The surface this binder covers on catechol 2,3-dioxygenase from Streptosporangiaceae is made mostly of β-strands and their flanking loops. In the starting model, the 77-residue minibinder pairs its first strand with a target strand and lays its first helix alongside. Every structure and binding effect described here is computed, and none has been measured.

Target sequence: MQAFLLLCDSAQPDLATGKIHMLGAGWSVTGPAVPPMTIAVFLRLSWSEASSPHEFSLDLVDDDGKPVTALSQEGDRPIQFSGNIGLDNAAQAAADENLRKIGLQSSFTVNVPPPPLNPGCHYKWAFTVDGEELSSIPFSIRPLPED

Starting binder: INLRILFKLYLGDSDIEQEFFLANLENIIQMAESNQYDDVELEIVKKDDDGKLKSKKYRAKDKLDELKELYEELKSR

Predicted structure:
């Protein structure tokens, strides 16, 4: 199983095709005033991998590998998105020979309002499947201007 | 033939938590409308009156009107 991440200013699916339209894709430095961001996730599964469900998470972490948190009434909560992916039984029964040979690709986006990140600091989005980090994308926040 | 995908979203009580929920609820509605996946599921997790986590699972393609109403209700607060 392979994963690939892009940082975008924004992204959304094409309603007719489901392809992802990405605006301002491929940055690694932003701020110092942190804007909203979108993470585009591209996942490749072999046919055998896709035949069972897989748990995924996308986590925002700092330079020390600590979760970045948002304020909650019950304390700080990690900035995280999670879910699962796989084939259903009907899709498995209907699959043609070509699909079985080349495997499957999934793509989705995660929209993040401005996270509470500090100027001059480094962060990454880490993508985990079944407890294993498959991919990550680091980025930096510009320092505040001097004087 | 495409994949099925489930997203898990926490509906919290703070403004920040609700902002994250709304941004991703909107995206999941668009994904469900786009026919990109055979099945898009959404599990909404929240605390009940006793402080226990409860969840409700939606097949988003079947519940688009309900999810859109939830989006507009929360956005207007």
């Amino acid at each position: 199983m392979q994963a690939f991440l892009l940082l975008c200013d924004s992204a959304q699916p094409d309603l007719a095709t489901g392809k992802i339209h990405m605006l301002g894709a491929g940055w690694s430095v932003t701020g110092p005033a942190v804007p909203p961001m979108t993470i585009a996730v591209f996942l490749r599964l072999s046919w055998s991998e896709a035949s069972s469900p897989h748990e995924f998470s996308l986590d925002l972490v700092d330079d020390d590998g600590k979760p970045v948190t948002a304020l909650s009434q019950e304390g700080d909560r990690p900035i995280q998105f999670s879910g699962n992916i796989g084939l259903d039984n009907a899709a498995q029964a209907a699959a043609d020979e070509n699909l079985r040979k080349i495997g499957l690709q999934s793509s989705f986006t995660v929209n993040v309002p401005p996270p509470p990140l500090n100027p001059g600091c480094h962060y990454k989005w880490a993508f985990t499947v079944d407890g294993e980090e498959l991919s990550s994308i680091p980025f930096s926040i510009r320092p505040l201007p001097e004087d | 033939i495409n994949l099925r995908i489930l997203f898990k979203l926490y509906l919290g009580d703070s403004d920040i938590e609700q902002e994250f929920f709304l941004a991703n609820l909107e995206n999941i509605i668009q994904m469900a409308e786009s026919n990109q996946y055979d099945d898009v599921e959404l599990e909404i997790v929240k605390k009940d009156d006793d402080g226990k986590l409860k969840s409700k699972k939606y097949r988003a393609k079947d519940k688009l009107d309900e999810l859109k109403e939830l989006y507009e209700e929360l956005k207007s607060r």

Each candidate modifies the working design, meaning the best binder so far. Substituted residues always belong to the binder, and the partners they touch belong to the target.

Q: Binder Asn24 touches target Phe81 and hydrogen-bonds to the Asn111 backbone, while Gln30 rests on Pro13. Is Asn24→Gly/Gln30→Gly likely to harm binding?

A: No, it is predicted to be neutral, and the starting design stays. Gly24 has no lasting contact, and Gly30 only grazes Pro13 and Leu15. Neither original side chain seems essential here.

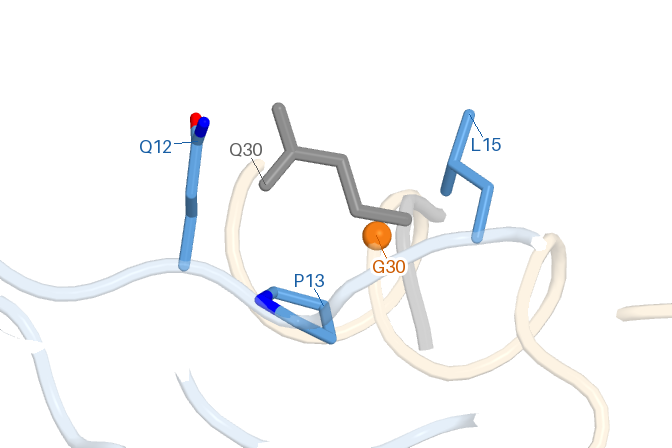
Gln30→Gly near target Gln12, Pro13 and Leu15, with the old side chain gray, the new residue orange and the target blue. Only one of the repeated predictions is pictured each time, with dashes for its possible hydrogen bonds; only those that persist from model to model count as bonds in the text.

Q: Arg4 hydrogen-bonds to target Asn84 and the Gly86 backbone, and Asn27 to Thr109. Is the Arg4→Asp/Asn27→Gln variant going to bind worse?

A: No, it is predicted to bind better and becomes the working design. Gln27 keeps Thr109, adds a hydrogen bond to Asn111 and reaches Pro13. Asp4 bonds to the Asp88 backbone, despite their like charges. Glutamine's extra reach may explain the gain, though the substitutions are not separated.

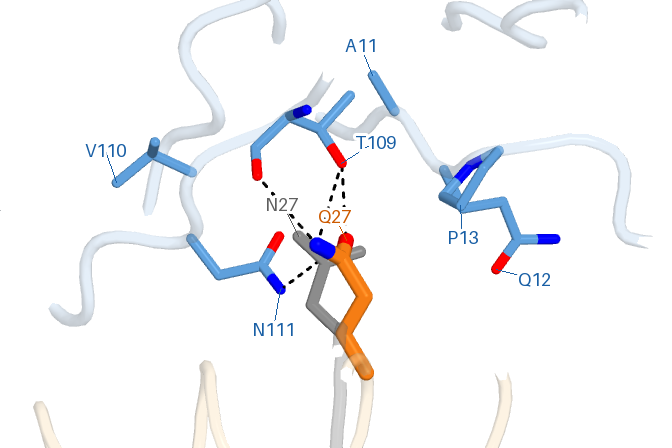
Asn27→Gln beside target Pro13, Thr109 and Asn111.

Q: Tyr10 lies against target Arg77, and Ser34 against Leu15. How would you characterise the effect of Tyr10→Glu/Ser34→Leu?

A: Strongly unfavourable: predicted binding suffers badly. Glu10 forms a salt bridge with Arg77, and Leu34 touches Pro13 and Leu15, so the new contacts do not explain the drop. An exposed salt bridge may be a poor trade for aromatic packing.

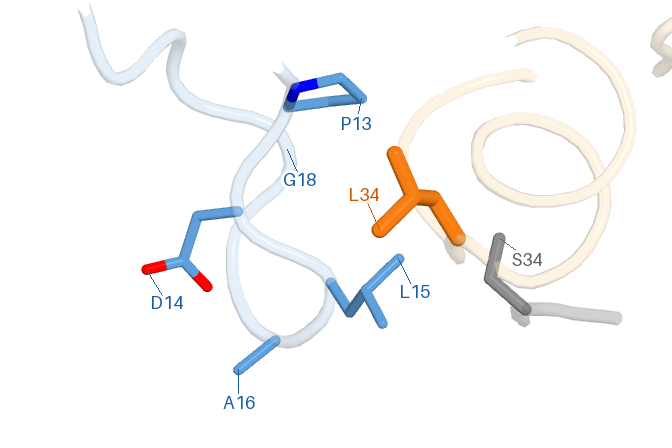
Ser34→Leu beside target Pro13 and Leu15.

Q: Ile1 touches target Ala95 and Leu99, while helix residue Ala23 meets Pro113 and bonds through its backbone to Asn111. Is Ile1→Val/Ala23→Ile beneficial, detrimental or neutral?

A: Detrimental, by prediction. Val1 touches Ala91, Ala94 and Leu99, and Ile23 presses against Asn111 without the hydrogen bond. A branched side chain may fit poorly where the helix approaches so closely, but either change could be responsible.

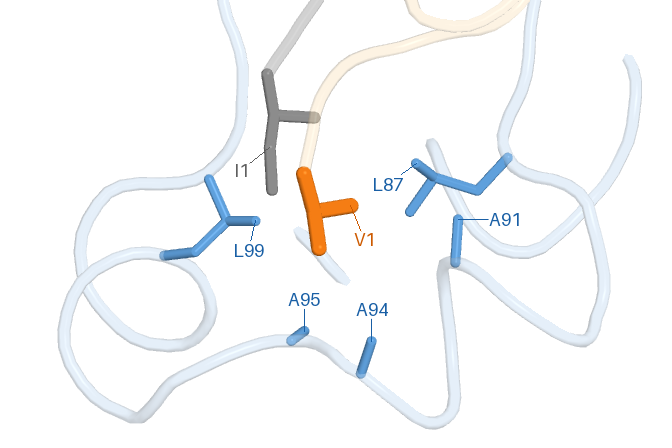
Ile1→Val near target Ala91, Ala94, Ala95 and Leu99.

Q: Asn24 hydrogen-bonds to the backbone of target Asn111. Loop residue Tyr37 covers Pro13, Leu15 and Gly18, bonding to the Gly18 backbone. In deciding what to keep, should we expect Asn24→Thr/Tyr37→Gln to bind worse than the working design?

A: Yes, far worse in the prediction. Thr24 only brushes Phe81, and Gln37 finds no stable partner. Since position 24 tolerates glycine in an earlier candidate, losing the tyrosine ring is the likelier cause, although threonine may also strain the helix.

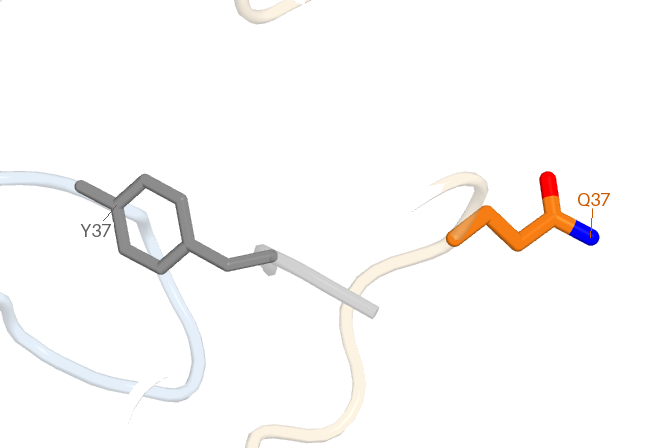
Tyr37→Gln, with the old binder laid onto the new pose and no target residue close enough to draw.

Q: Helix residue Ile16 touches target Ala70 and Pro116, and Lys47, on the second strand, forms a salt bridge with Glu74. Is Ile16→Phe/Lys47→Pro likely to be harmful?

A: No, it is predicted to be beneficial, and both substitutions join the working design. Phe16 nestles among Ala70, Ile79, Val112, Pro113, Pro114 and Pro115, while Pro47 makes no lasting contact. Aromatic rings pack well against prolines, so filling this nonpolar patch plausibly outweighs the lost salt bridge. Pro47's own contribution is unknown.

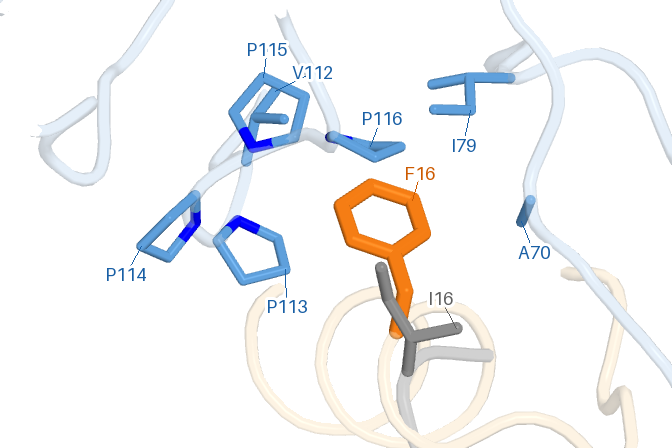
Ile16→Phe among target Ala70, Ile79, Val112 and Pro113 through Pro116.

Q: Leu6 meets target Asn84 through both backbone and side chain, and Ser34 touches Leu15. Will the Leu6→Val/Ser34→Arg variant bind worse?

A: Yes, modelled binding is worse. Val6 keeps only the backbone bond, while Arg34 still touches Leu15. Both candidates that enlarge Ser34 lose ground, hinting that this loop prefers a small residue, though each carries another change.

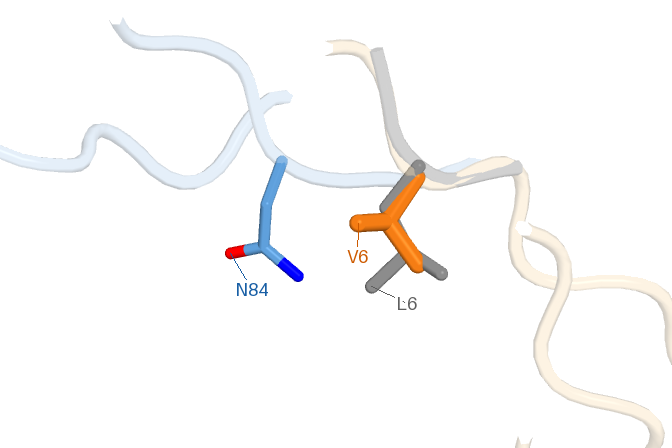
Leu6→Val beside target Asn84.

Q: Ile5 rests on target Ile85, while Val45, on the second strand, has no regular partner. How would you describe the effect of Ile5→Met/Val45→Glu?

A: Neutral: predicted binding is essentially unaltered, so the working design stands. Met5 touches Phe108 instead of Ile85, and Glu45 stays out of the interface. This looks like an even exchange of hydrophobic contacts.

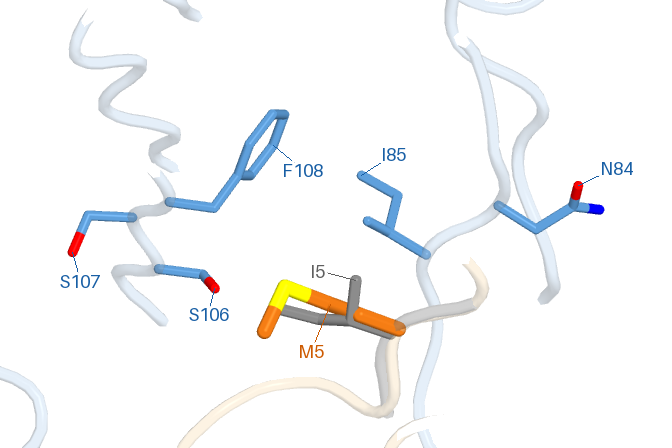
Ile5→Met near target Ile85 and Phe108.

Q: Asp4 bonds to the backbones of target Gly86 and Asp88, and Ile5 touches Ile85. Which label fits Asp4→Arg/Ile5→Phe: beneficial, detrimental or neutral?

A: Neutral in the prediction, and it is not kept. Arg4 retains the Gly86 pairing but sheds both the bond and the charge conflict with Asp88. Phe5 spans Ile85 and Phe108. That arginine can return suggests Gln27 drives the earlier gain, unless Phe5 masks a cost.

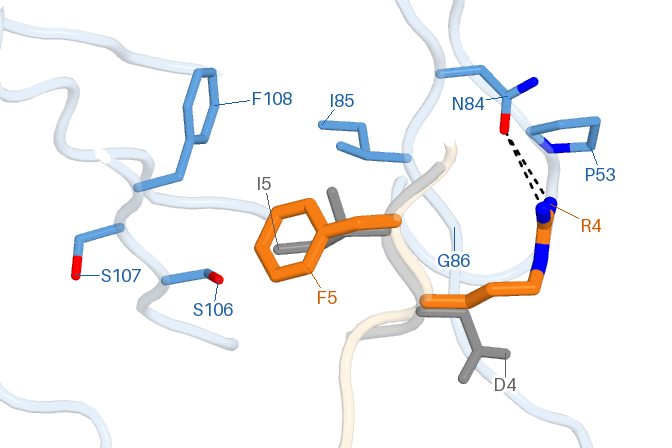
Asp4→Arg/Ile5→Phe near target Asn84, Ile85, Gly86 and Phe108.

Q: Leu3 sits among target Leu45, Ile85, Gly86, Leu87, Leu104 and Ser106, while Asn24 meets Phe81 and Asn111. As we choose designs to keep, should Leu3→Gln/Asn24→Tyr bind worse than the working design?

A: Yes, it is predicted to be much worse. Gln3 holds only Leu104 and a hydrogen bond to Ser106, and Tyr24 lies on Phe81 and Val110. A polar amide probably suits Leu3's greasy pocket poorly, though tyrosine's bulk may add to the damage.

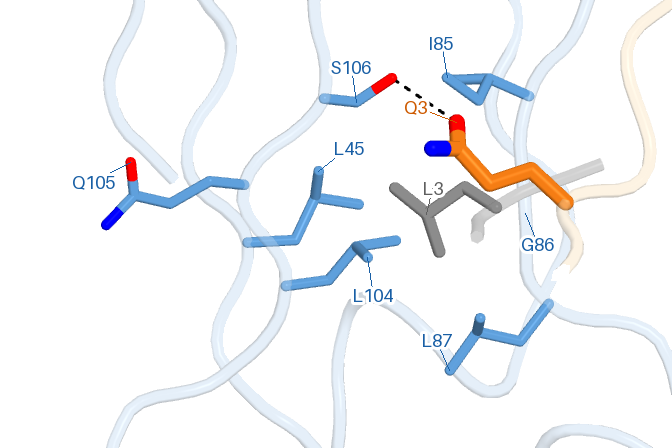
Leu3→Gln among target Leu45, Ile85, Leu87, Leu104 and Ser106.

Q: In the loop after the helix, Asn35 has no steady partner, and Gln36 touches target Ala16, Thr17 and Gly18. Is Asn35→Asp/Gln36→Val likely to hurt binding?

A: No, the computed effect is neutral, and the working design is unchanged. Asp35 remains unengaged, and Val36 still reaches Ala16 and Thr17. These positions appear undemanding.

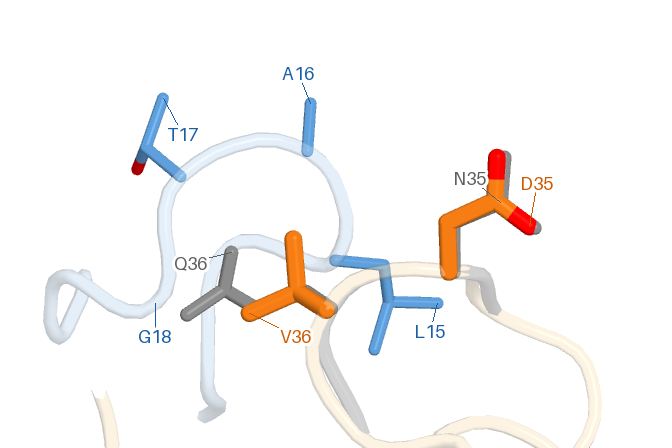
Asn35→Asp/Gln36→Val near target Leu15 through Gly18.

Q: Leu9 leans on target Phe81, and Tyr10 both packs against and hydrogen-bonds to Arg77. Is the Leu9→Phe/Tyr10→Phe variant going to bind worse?

A: Yes, the prediction is worse. Both new rings keep the old partners, but Phe10 lacks the hydroxyl and the bond to Arg77 disappears. That loss, or crowding by the larger Phe9, could account for the result.

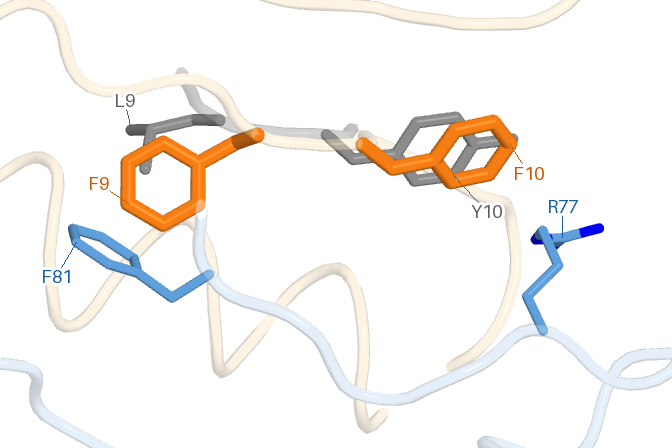
Leu9→Phe/Tyr10→Phe beside target Arg77 and Phe81.

Q: On the helix, Glu17 touches target Ala70 and forms a salt bridge with Arg77. Phe20 lies between Gln80 and Phe81 on one side and Val110 through Pro113 on the other. How would you characterise Glu17→Asp/Phe20→Asn?

A: Very unfavourable: computed binding falls sharply. The shorter Asp17 scarcely reaches Arg77, and Asn20 retains only Phe81 and Pro113. Binder Phe7 and Leu9 also lose target Phe81, suggesting that a whole hydrophobic cluster loosens.

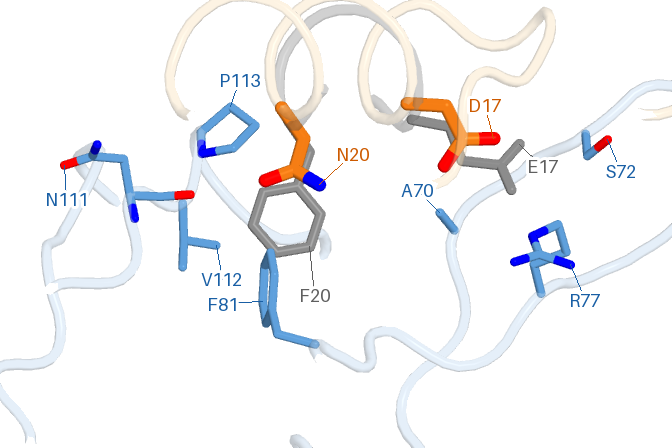
Glu17→Asp/Phe20→Asn near target Ala70, Arg77, Phe81 and Pro113.

Q: Ile5 contacts target Ile85, and Leu6 pairs with and leans on Asn84. Would you label Ile5→Asn/Leu6→Thr beneficial, detrimental or neutral?

A: Neutral, as modelled, and it is not carried forward. Asn5 still touches Ile85, and Thr6 keeps only the backbone bond. Backbone pairing seems to matter more here than side chains. Threonine loses the same packing as valine, which points suspicion toward Arg34 in the Leu6→Val/Ser34→Arg candidate.

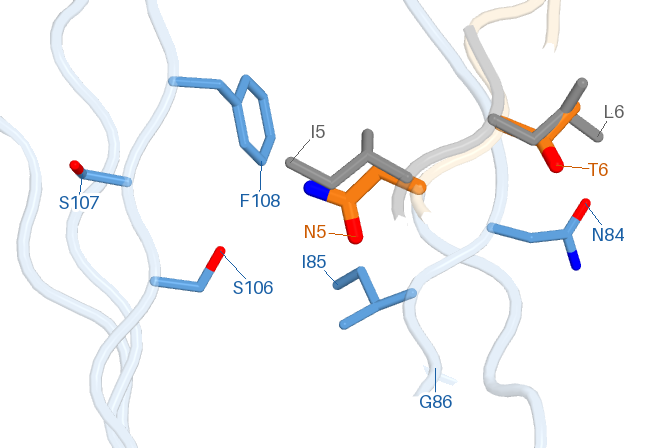
Ile5→Asn/Leu6→Thr beside target Asn84 and Ile85.

Q: Asn2 grazes target Leu87, and Phe20 bridges the strands carrying Phe81 and Val112. Before we decide on it, should Asn2→Ile/Phe20→Val bind worse than the working design?

A: Yes, predicted binding is far weaker. Ile2 only skims Gly18 and Leu87. Val20, like asparagine, keeps just Phe81 and Pro113, and binder Phe7 and Leu9 again lose target Phe81. Being hydrophobic is apparently not enough at position 20, which seems to need the ring's size.

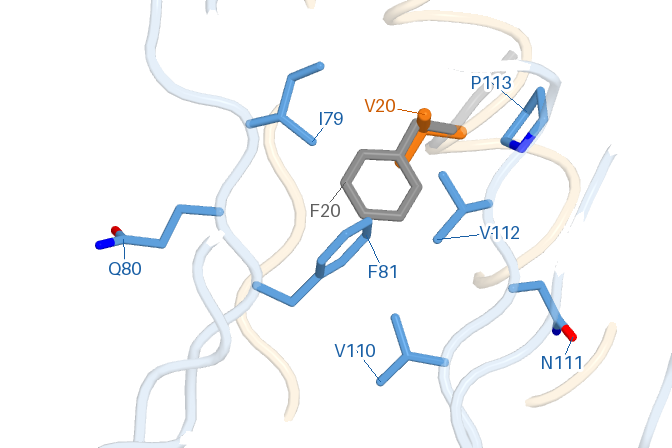
Phe20→Val among target Gln80, Phe81 and Val110 through Pro113.

Q: Phe7 contacts target Phe81 and Phe108, and Phe16 occupies the patch around Ile79 and Pro113 through Pro115. Is Phe7→Leu/Phe16→Gln likely to harm binding?

A: Yes, the predicted harm is large. Leu7 makes only glancing contacts, and Gln16 touches just Ala70 and Pro116. Binder Phe20 also loses some packing, so the rings may support one another. How the loss divides between the substitutions is unresolved.

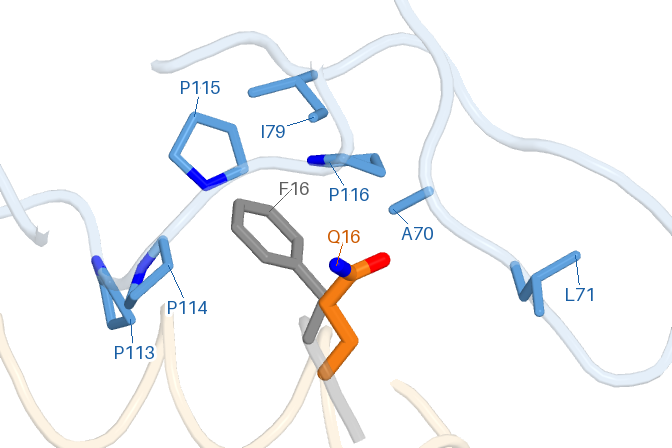
Phe16→Gln near target Ala70, Ile79 and Pro113 through Pro116.

Q: Asp4 bonds to the backbones of target Gly86 and Asp88, and Leu6 lies against Asn84. Will the Asp4→Asn/Leu6→Ile variant bind worse?

A: No, it is expected to bind about equally, so the working design stays. Ile6 reproduces leucine's contacts, and Asn4 keeps the Gly86 pairing. Losing the Asp88 bond may be offset by removing the like charge, or both may matter little.

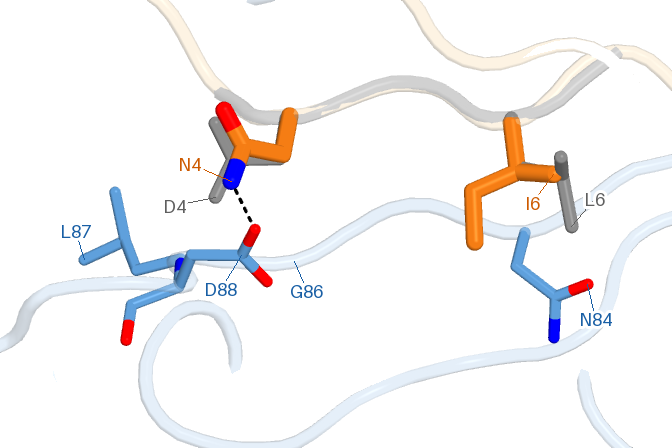
Asp4→Asn/Leu6→Ile beside target Asn84, Gly86 and Asp88.

The best design overall carries Arg4→Asp/Ile16→Phe/Asn27→Gln/Lys47→Pro. It is predicted to bind far better than the start, and its interface is modelled with confidence.

Final binder: INLDILFKLYLGDSDFEQEFFLANLEQIIQMAESNQYDDVELEIVKPDDDGKLKSKKYRAKDKLDELKELYEELKSR

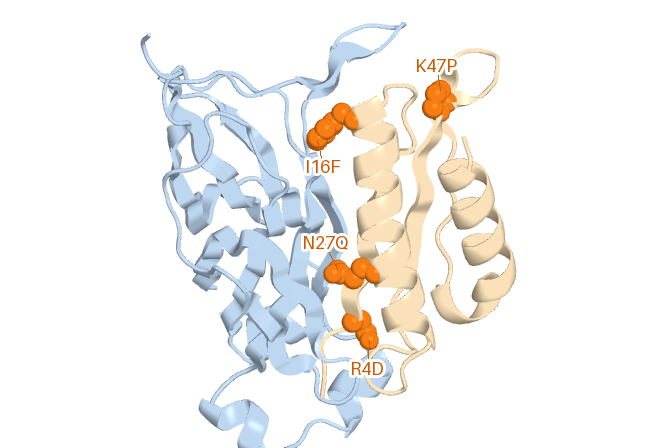
The final complex, with the target pale blue, the binder pale orange and side chains that differ from the start as orange spheres.

For this target, the predictions favour a binder strand whose backbone at positions 4, 6 and 8 pairs with target Gly86, Asn84 and Ser82, surrounded by large nonpolar side chains. Because substitutions come in pairs, individual roles remain inferences. The best-supported anchor is Phe20, between target Phe81 and Val112. It is joined by Phe16 against the proline-rich loop, Phe7 on target Phe81 and Phe108, and Leu3 in the aliphatic pocket.

Around that core, the predictions favour polar groups with enough reach: Gln27 for target Thr109 and Asn111, Tyr10 and Glu17 for target Arg77, and Tyr37 over target Pro13, Leu15 and Gly18. Binder positions 4, 5, 6, 30, 35, 36 and 45 accept some variation, and the Lys47 salt bridge appears dispensable. The predictions argue against shrinking the anchors or making them polar, against replacing Tyr10 or Tyr37, and, more tentatively, against adding bulk at binder positions 9, 23 and 34.